The target is a universal stress protein from Cytophagales: MNTHKTILVPTDFCVPSLNILRLALEEITEPRVNVVLLHCHTLDDSITERLFYSPARIIQDLMTDDFDEALSILRNRFENQIGELQIKLFHGHVQSVFDTLLDTLKIDAIYFSKSYRQHLSKRAFSATPYIVNGVIPYYELDLARRETSFERIKLENLFLN

The starting design is a 63-residue minibinder with three helices: MTEAEELERLIRELDRLVDALGQEGRDVLDAMFRMFHQIEDPSNAQRRAFLLAAIAEMERRAQ

This is the structural model for those sequences.
């Protein structure tokens, strides 16, 4: 039995971002992978915020019913291919902290999209700079809405349809 | 005094002490928080203990 590969996919907790995970799962050849959804979230440096830091509460506050439902649909559709699925936060603005987090999580590959227009709240930031400057292999998926009409193109695409 | 009011008082005290120490205070506090954040889902008692320990450390350094 081979050890399961772990992939990382960034999310902004908006449903369209889950298409990055869907396309990654459609592209990979491994029969089963573990998934980490990563959200980059800025912490206030106040003593109060640092004292009451709770990743679980932050994730709970960001989770919408629509996102949770879409994630459940994805997990059901890829039931045989998804092993563990975790949601993790990155709070740092330092490349070495990002690299250490990914090493701790045992990330083997990253799938992301530069063309996905993230819906960034005041506390959110893009993982892209840390991914492209990091040491983990990454694969850029093409998710841009303006690139194609999925219904008109019968090619093997990494797009949403 | 409620538990929340006591934590707020200790937070304000720690904030004043860290400010008085400048960068040294901020660096020490950062190191202490790195250790504190290893606790998953800390209780208010653990938060209070952290604040008291941090205050004591800042007072020691101010001597």
């Amino acid at each position: 039995m081979n050890t399961h590969k772990t992939i990382l996919v960034p999310t902004d907790f908006c449903v369209p971002s889950l298409n990055i995970l869907r396309l990654a799962l459609e592209e990979i050849t491994e029969p089963r992978v573990n998934v980490v959804l990563l959200h980059c979230h800025t912490l206030d440096d106040s003593i109060t915020e640092r004292l009451f830091y709770s990743p679980a509460r932050i994730i709970q506050d960001l989770m919408t019913d629509d996102f949770d439902e879409a994630l459940s649909i994805l997990r059901n559709r890829f039931e045989n291919q998804i092993g563990e699925l975790q949601i993790k936060l990155f709070h740092g603005h330092v490349q070495s902290v990002f690299d250490t987090l990914l090493d701790t999580l045992k990330i083997d590959a990253i799938y992301f999209s530069k063309s996905y227009r993230q819906h960034l709240s005041k506390r959110a930031f893009s993982a892209t700079p840390y991914i492209v400057n990091g040491v983990i292999p990454y694969y850029e998926l093409d998710l841009a809405r303006r690139e194609t009409s999925f219904e008109r193109i019968k090619l093997e695409n990494l797009f949403l349809n | 005094m409620t538990e929340a009011e006591e934590l707020e008082r200790l937070i304000r005290e720690l904030d004043r002490l860290v400010d008085a120490l400048g960068q040294e205070g901020r660096d020490v506090l950062d190191a202490m928080f790195r250790m504190f954040h290893q606790i998953e889902d800390p209780s208010n008692a653990q938060r209070r203990a952290f604040l008291l320990a941090a205050i004591a450390e800042m007072e020691r350094r101010a001597q």

The starting site centers on a helical stretch of the target that presents two hydrophobic side chains, I47 and L51. Binder residues I11, L14, D15, L29 and F33 gather around the first, while I11, F33, F36, R47, F50 and the binder's own L51 surround the second. Nearby, target R50 forms a salt bridge with binder D30 and a backbone hydrogen bond with binder H37. All structures and binding effects here are computed predictions, not experimental measurements.

The first candidate changes N to D at position 44, in the binder's third helix, and the predicted effect on binding is neutral. Both side chains only graze target F52, so the new charge seems to have little to act on. The starting design remains the reference, the best design so far, on which each candidate is built.

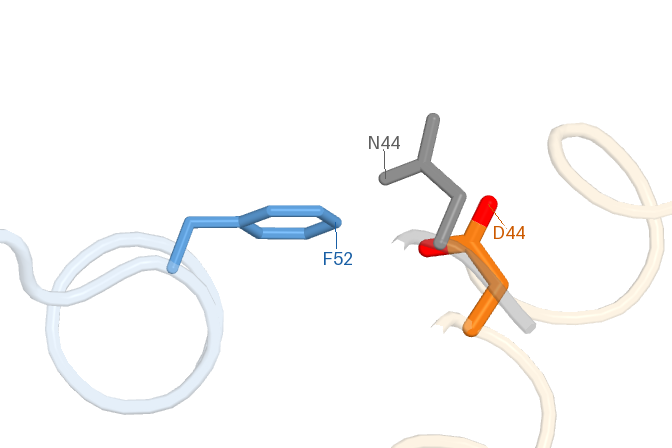
N to D at position 44 beside target F52, with the old side chain in gray, the new one in orange and the target in blue. Throughout, dashed lines are the polar contacts of just the one model drawn; the description keeps to bonds found in a majority of the models.

With L to M at position 29, in the second helix, predicted affinity stands about level with the reference. Leucine rests against target I47, whereas the more flexible methionine just brushes target R50. That particular I47 contact appears dispensable, but nothing is gained and leucine stays.

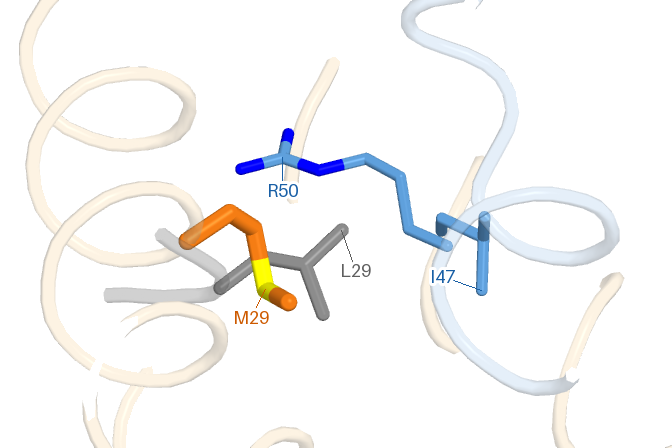
L to M at position 29, with target I47 and R50.

The computed effect of F to A at position 50, in the third helix, is detrimental. The phenylalanine ring lies against target L51, and alanine is too short to hold any steady contact. Binder H37 also loses its packing against target R50 and Y53, suggesting that the ring helps seat more of the interface than it touches.

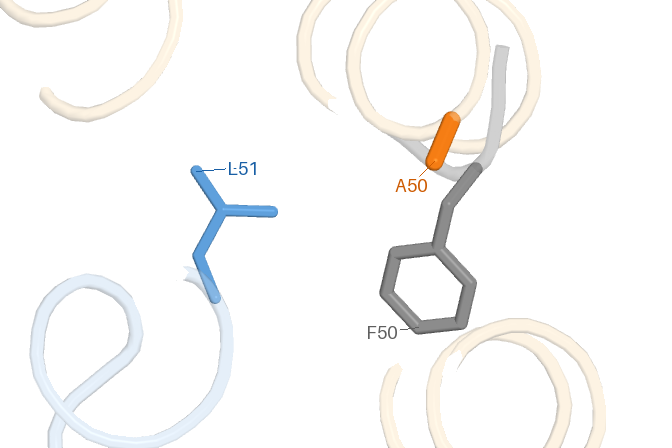
F to A at position 50, with target L51.

Once D to R at position 15 and R to Q at position 34 are made together, the binder is predicted to hold the target more tightly. In the first helix, R15 keeps the contact with target I47 and adds a salt bridge and a backbone hydrogen bond to target D45, putting a positive charge where a negative one used to sit.

In the second helix, R34 has no steady partner, but Q34 packs against target F90 and V97 and hydrogen bonds to the backbone of target H91. Binder H37 gives up its packing against target R50. Either mutation could account for the gain, and both enter the reference.

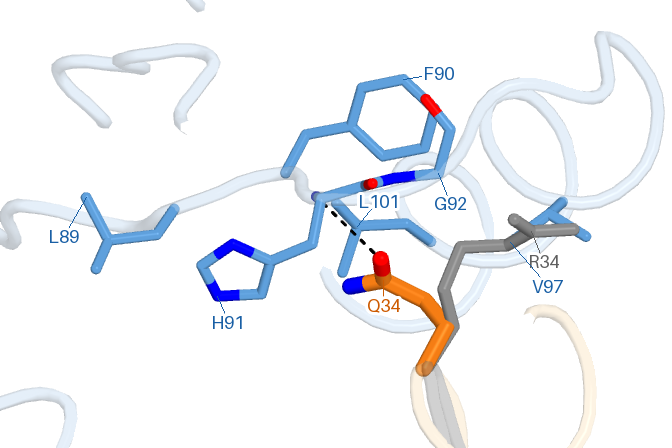
R to Q at position 34 near target F90, H91 and V97, with the old binder laid onto the new pose.

Modelled with M to F at position 35, the design seems no different as a binder. Methionine skims target T100 from the second helix, and phenylalanine settles against both T100 and V97. Extra contact does not always pay, and the mutation is left behind.

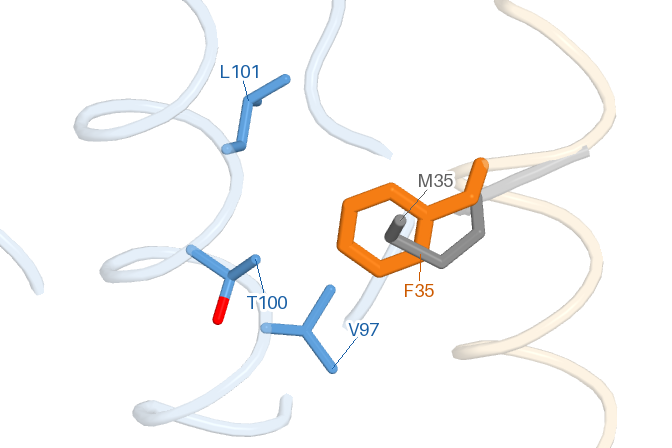
M to F at position 35, with target V97, T100 and L101.

Combining L to F at position 29 with M to Y at position 35 has a negative effect on predicted binding. F29 keeps target I47 and also reaches target R50, while Y35 loses methionine's faint touch on target T100. These contacts do not readily explain the decline, and neither mutation can be singled out.

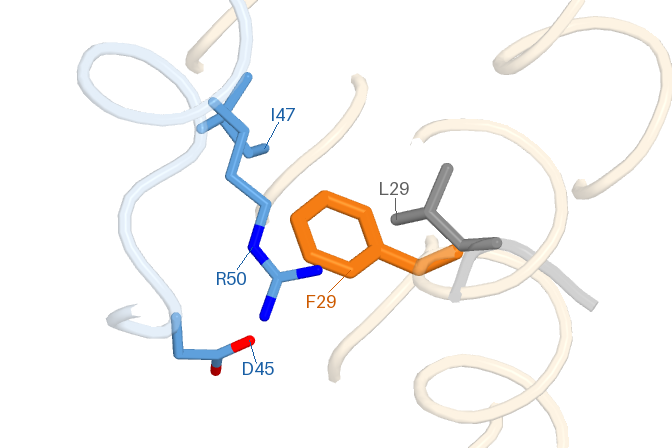
L to F at position 29, with target D45, I47 and R50.

After R to K at position 47, in the third helix, computed affinity roughly matches the reference. Lysine packs against target L51 and F52 as arginine does, but lacks its hydrogen bond to the L51 backbone. A long, positively charged side chain may be enough here, even without that bond. The reference keeps arginine.

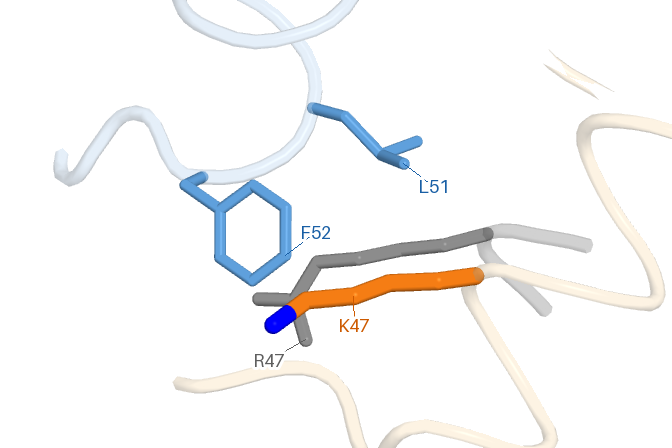
R to K at position 47, with target L51 and F52.

The next candidate pairs F to R at position 33 with Q to I at position 34, and the modelled effect is severely detrimental. No reliable pose emerges, so only the old contacts offer clues. Arginine puts a charge where F33 lies against target L51 and the positive R50, and isoleucine's side chain cannot make Q34's hydrogen bond to target H91. Either could be costly.

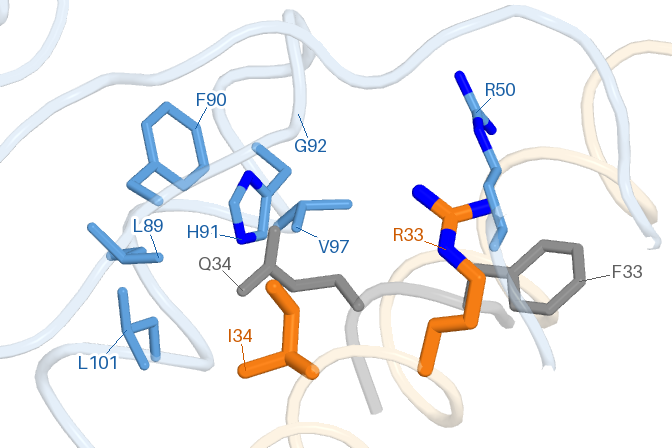
F to R at position 33 and Q to I at position 34, with target R50, F90, H91 and V97.

With Q to E at position 38, the binder is expected to grip the target more tightly. Glutamine, on the second helix, makes only glancing contact with target L101. Glutamate is nearly the same size but negatively charged, and it forms a salt bridge with K88 on a target strand. That pairing is the likely source of the gain, and E38 joins the reference.

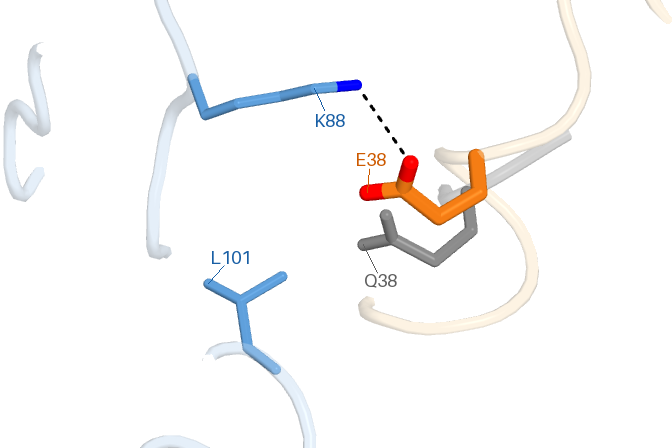
Q to E at position 38, with target K88 and L101.

A candidate carrying D to A at position 30 and H to S at position 37 is modelled as a stronger binder. Position 30 trades its salbridge partner, target R50, for packing against target G92. Position 37 stays against target Y53 but moves its hydrogen bond from the R50 backbone to target H91, and binder Q34 now packs against H91 too.

The smaller side chains may let the second helix nestle against the target loop holding H91 and G92. Their separate contributions are unknown, and both are carried forward.

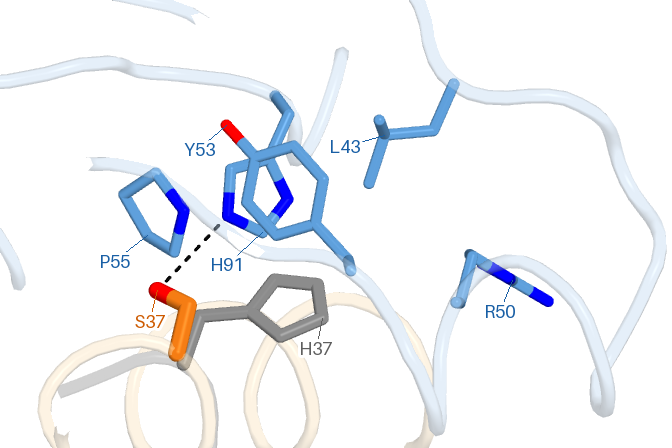
H to S at position 37, with target R50, Y53, P55 and H91.

The predicted effect of L to Y at position 14, in the first helix, is strongly negative. Both residues touch target I47, but the neighboring contacts rearrange. Binder I11 loses target I47 and T48, and binder R15 swaps its hydrogen bond to the target D45 backbone for one to T48. The binder's L51 picks up target I47, yet on balance the larger ring seems to spoil the fit.

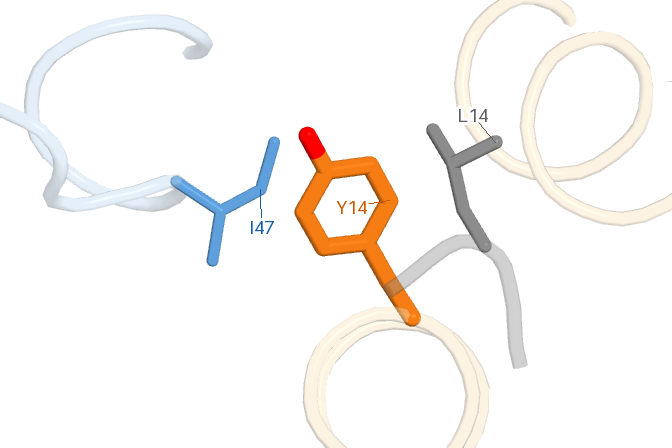
L to Y at position 14, with target I47.

After L to V at position 14 and S to V at position 37, computed affinity falls far below the reference. V14 still reaches target I47. V37 touches target P55, losing serine's packing with target Y53 and its hydrogen bond to H91. The missing hydroxyl is one plausible cause, but valine also suits helices poorly, and either position could contribute.

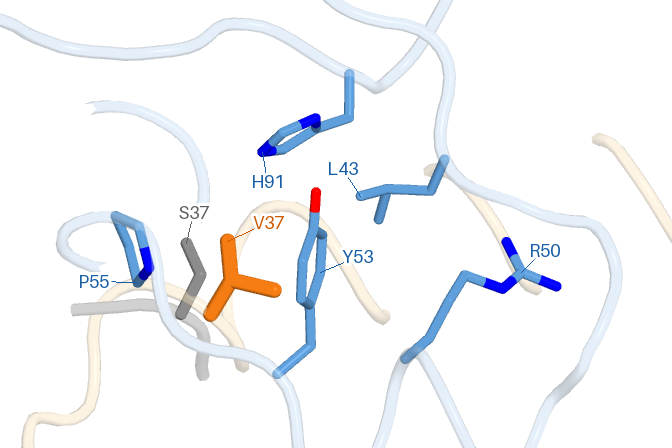
S to V at position 37, with target Y53, P55 and H91.

Together, Q to E at position 34 and S to H at position 37 are highly detrimental to modelled binding. In the reference, Q34 hydrogen bonds to the target backbone at L89, H91 and G92 and packs against F90, H91 and V97. Glutamate keeps only V97, perhaps because it cannot donate hydrogen bonds as an amide does.

H37 stays against target Y53 but bonds to the R50 backbone in place of H91. Binder A30 loses target G92, and the salt bridge from binder E38 to target K88 breaks, so the pair undoes much of this side of the interface.

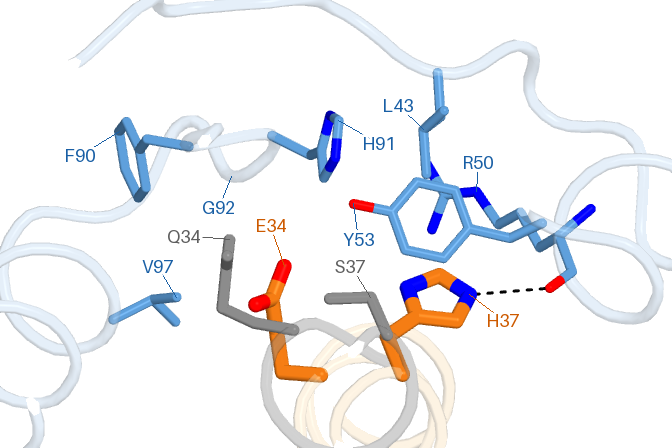
Q to E at position 34 and S to H at position 37, with target R50, Y53, H91, G92 and V97.

With R to L at position 47 and F to Y at position 50, the binder is predicted to hold the target far more loosely. The complex has no dependable pose from which to read new contacts. Both original residues cover target L51, and binder R47 also touches target F52. Losing the arginine or pushing a hydroxyl toward a hydrophobic patch might be responsible.

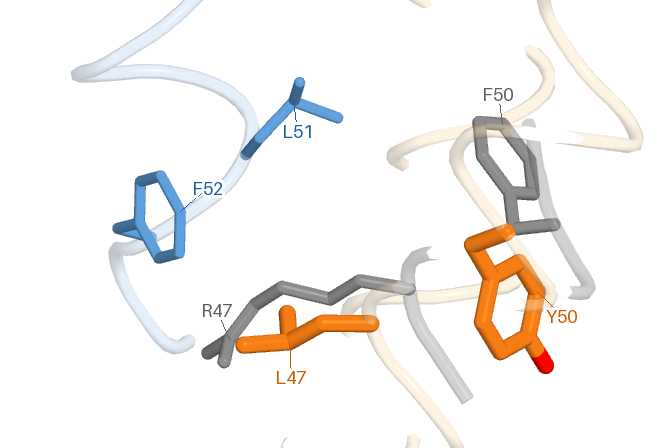
R to L at position 47 and F to Y at position 50, with target L51 and F52.

Modelled with L to Y at position 29, the design appears to be a much weaker binder. Tyrosine lies against target R50 instead of I47, and binder F33 leaves target I47 and L51 for L43, Y53 and H91. Since methionine at 29 gives up I47 without penalty, the likelier problem is that the bulky ring displaces F33.

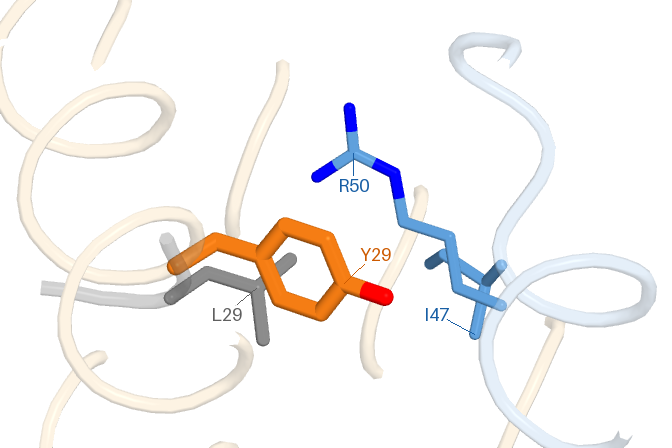
L to Y at position 29, with target I47 and R50.

The computed effect of Q to S at position 34 is sharply negative. Glutamine's network across target L89 to G92 and V97 gives way to a faint contact with target R50. The pose shifts, binder I11 loses target T48, and binder R15 loses both links to target D45. Serine is polar but presumably too short, which suggests that Q34 helps position the whole binder.

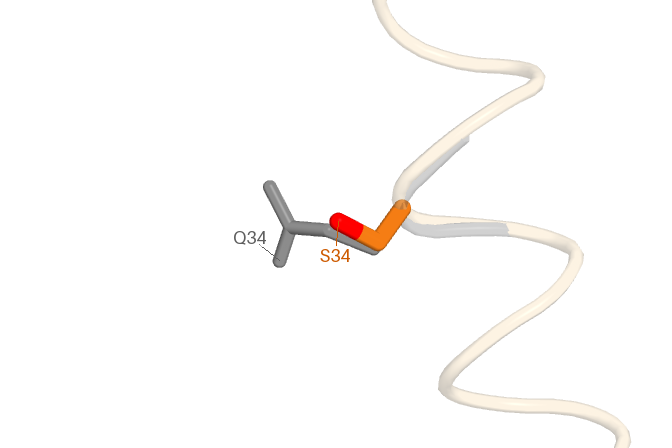
Q to S at position 34, with the old binder laid onto the new pose.

The best design overall carries D to R at position 15, D to A at 30, R to Q at 34, H to S at 37 and Q to E at 38. It is predicted to bind far better than the start, with a confidently modelled interface.

Its sequence is: MTEAEELERLIRELRRLVDALGQEGRDVLAAMFQMFSEIEDPSNAQRRAFLLAAIAEMERRAQ

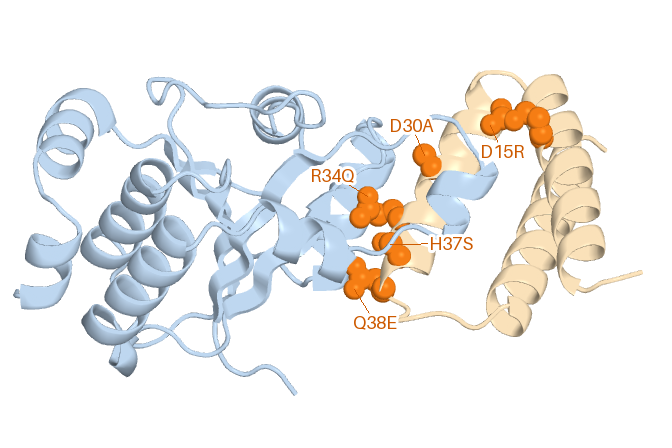
The final complex, with the target in pale blue, the binder in pale orange and the side chains that differ from the start as orange spheres.

The predictions favor a binder that serves two neighboring patches on this target. Around target I47 and L51, they favor closely fitted hydrophobic side chains, supplied by binder I11, L14, L29, F33, F50 and L51, with arginine or lysine at position 47. Methionine is tolerated at 29, but tyrosine at 14 or 29 and alanine at 50 are best avoided.

Along target K88 to G92, they favor glutamine at binder position 34 to hydrogen bond with the backbone, flanked by the small pair A30 and S37. Complementary charges complete the interface, with binder E38 facing target K88 and binder R15 facing target D45, although R15 is never tested alone. Aromatic bulk at position 35 brings no predicted benefit, and every candidate that replaces Q34, alone or in a pair, is predicted to bind far more weakly.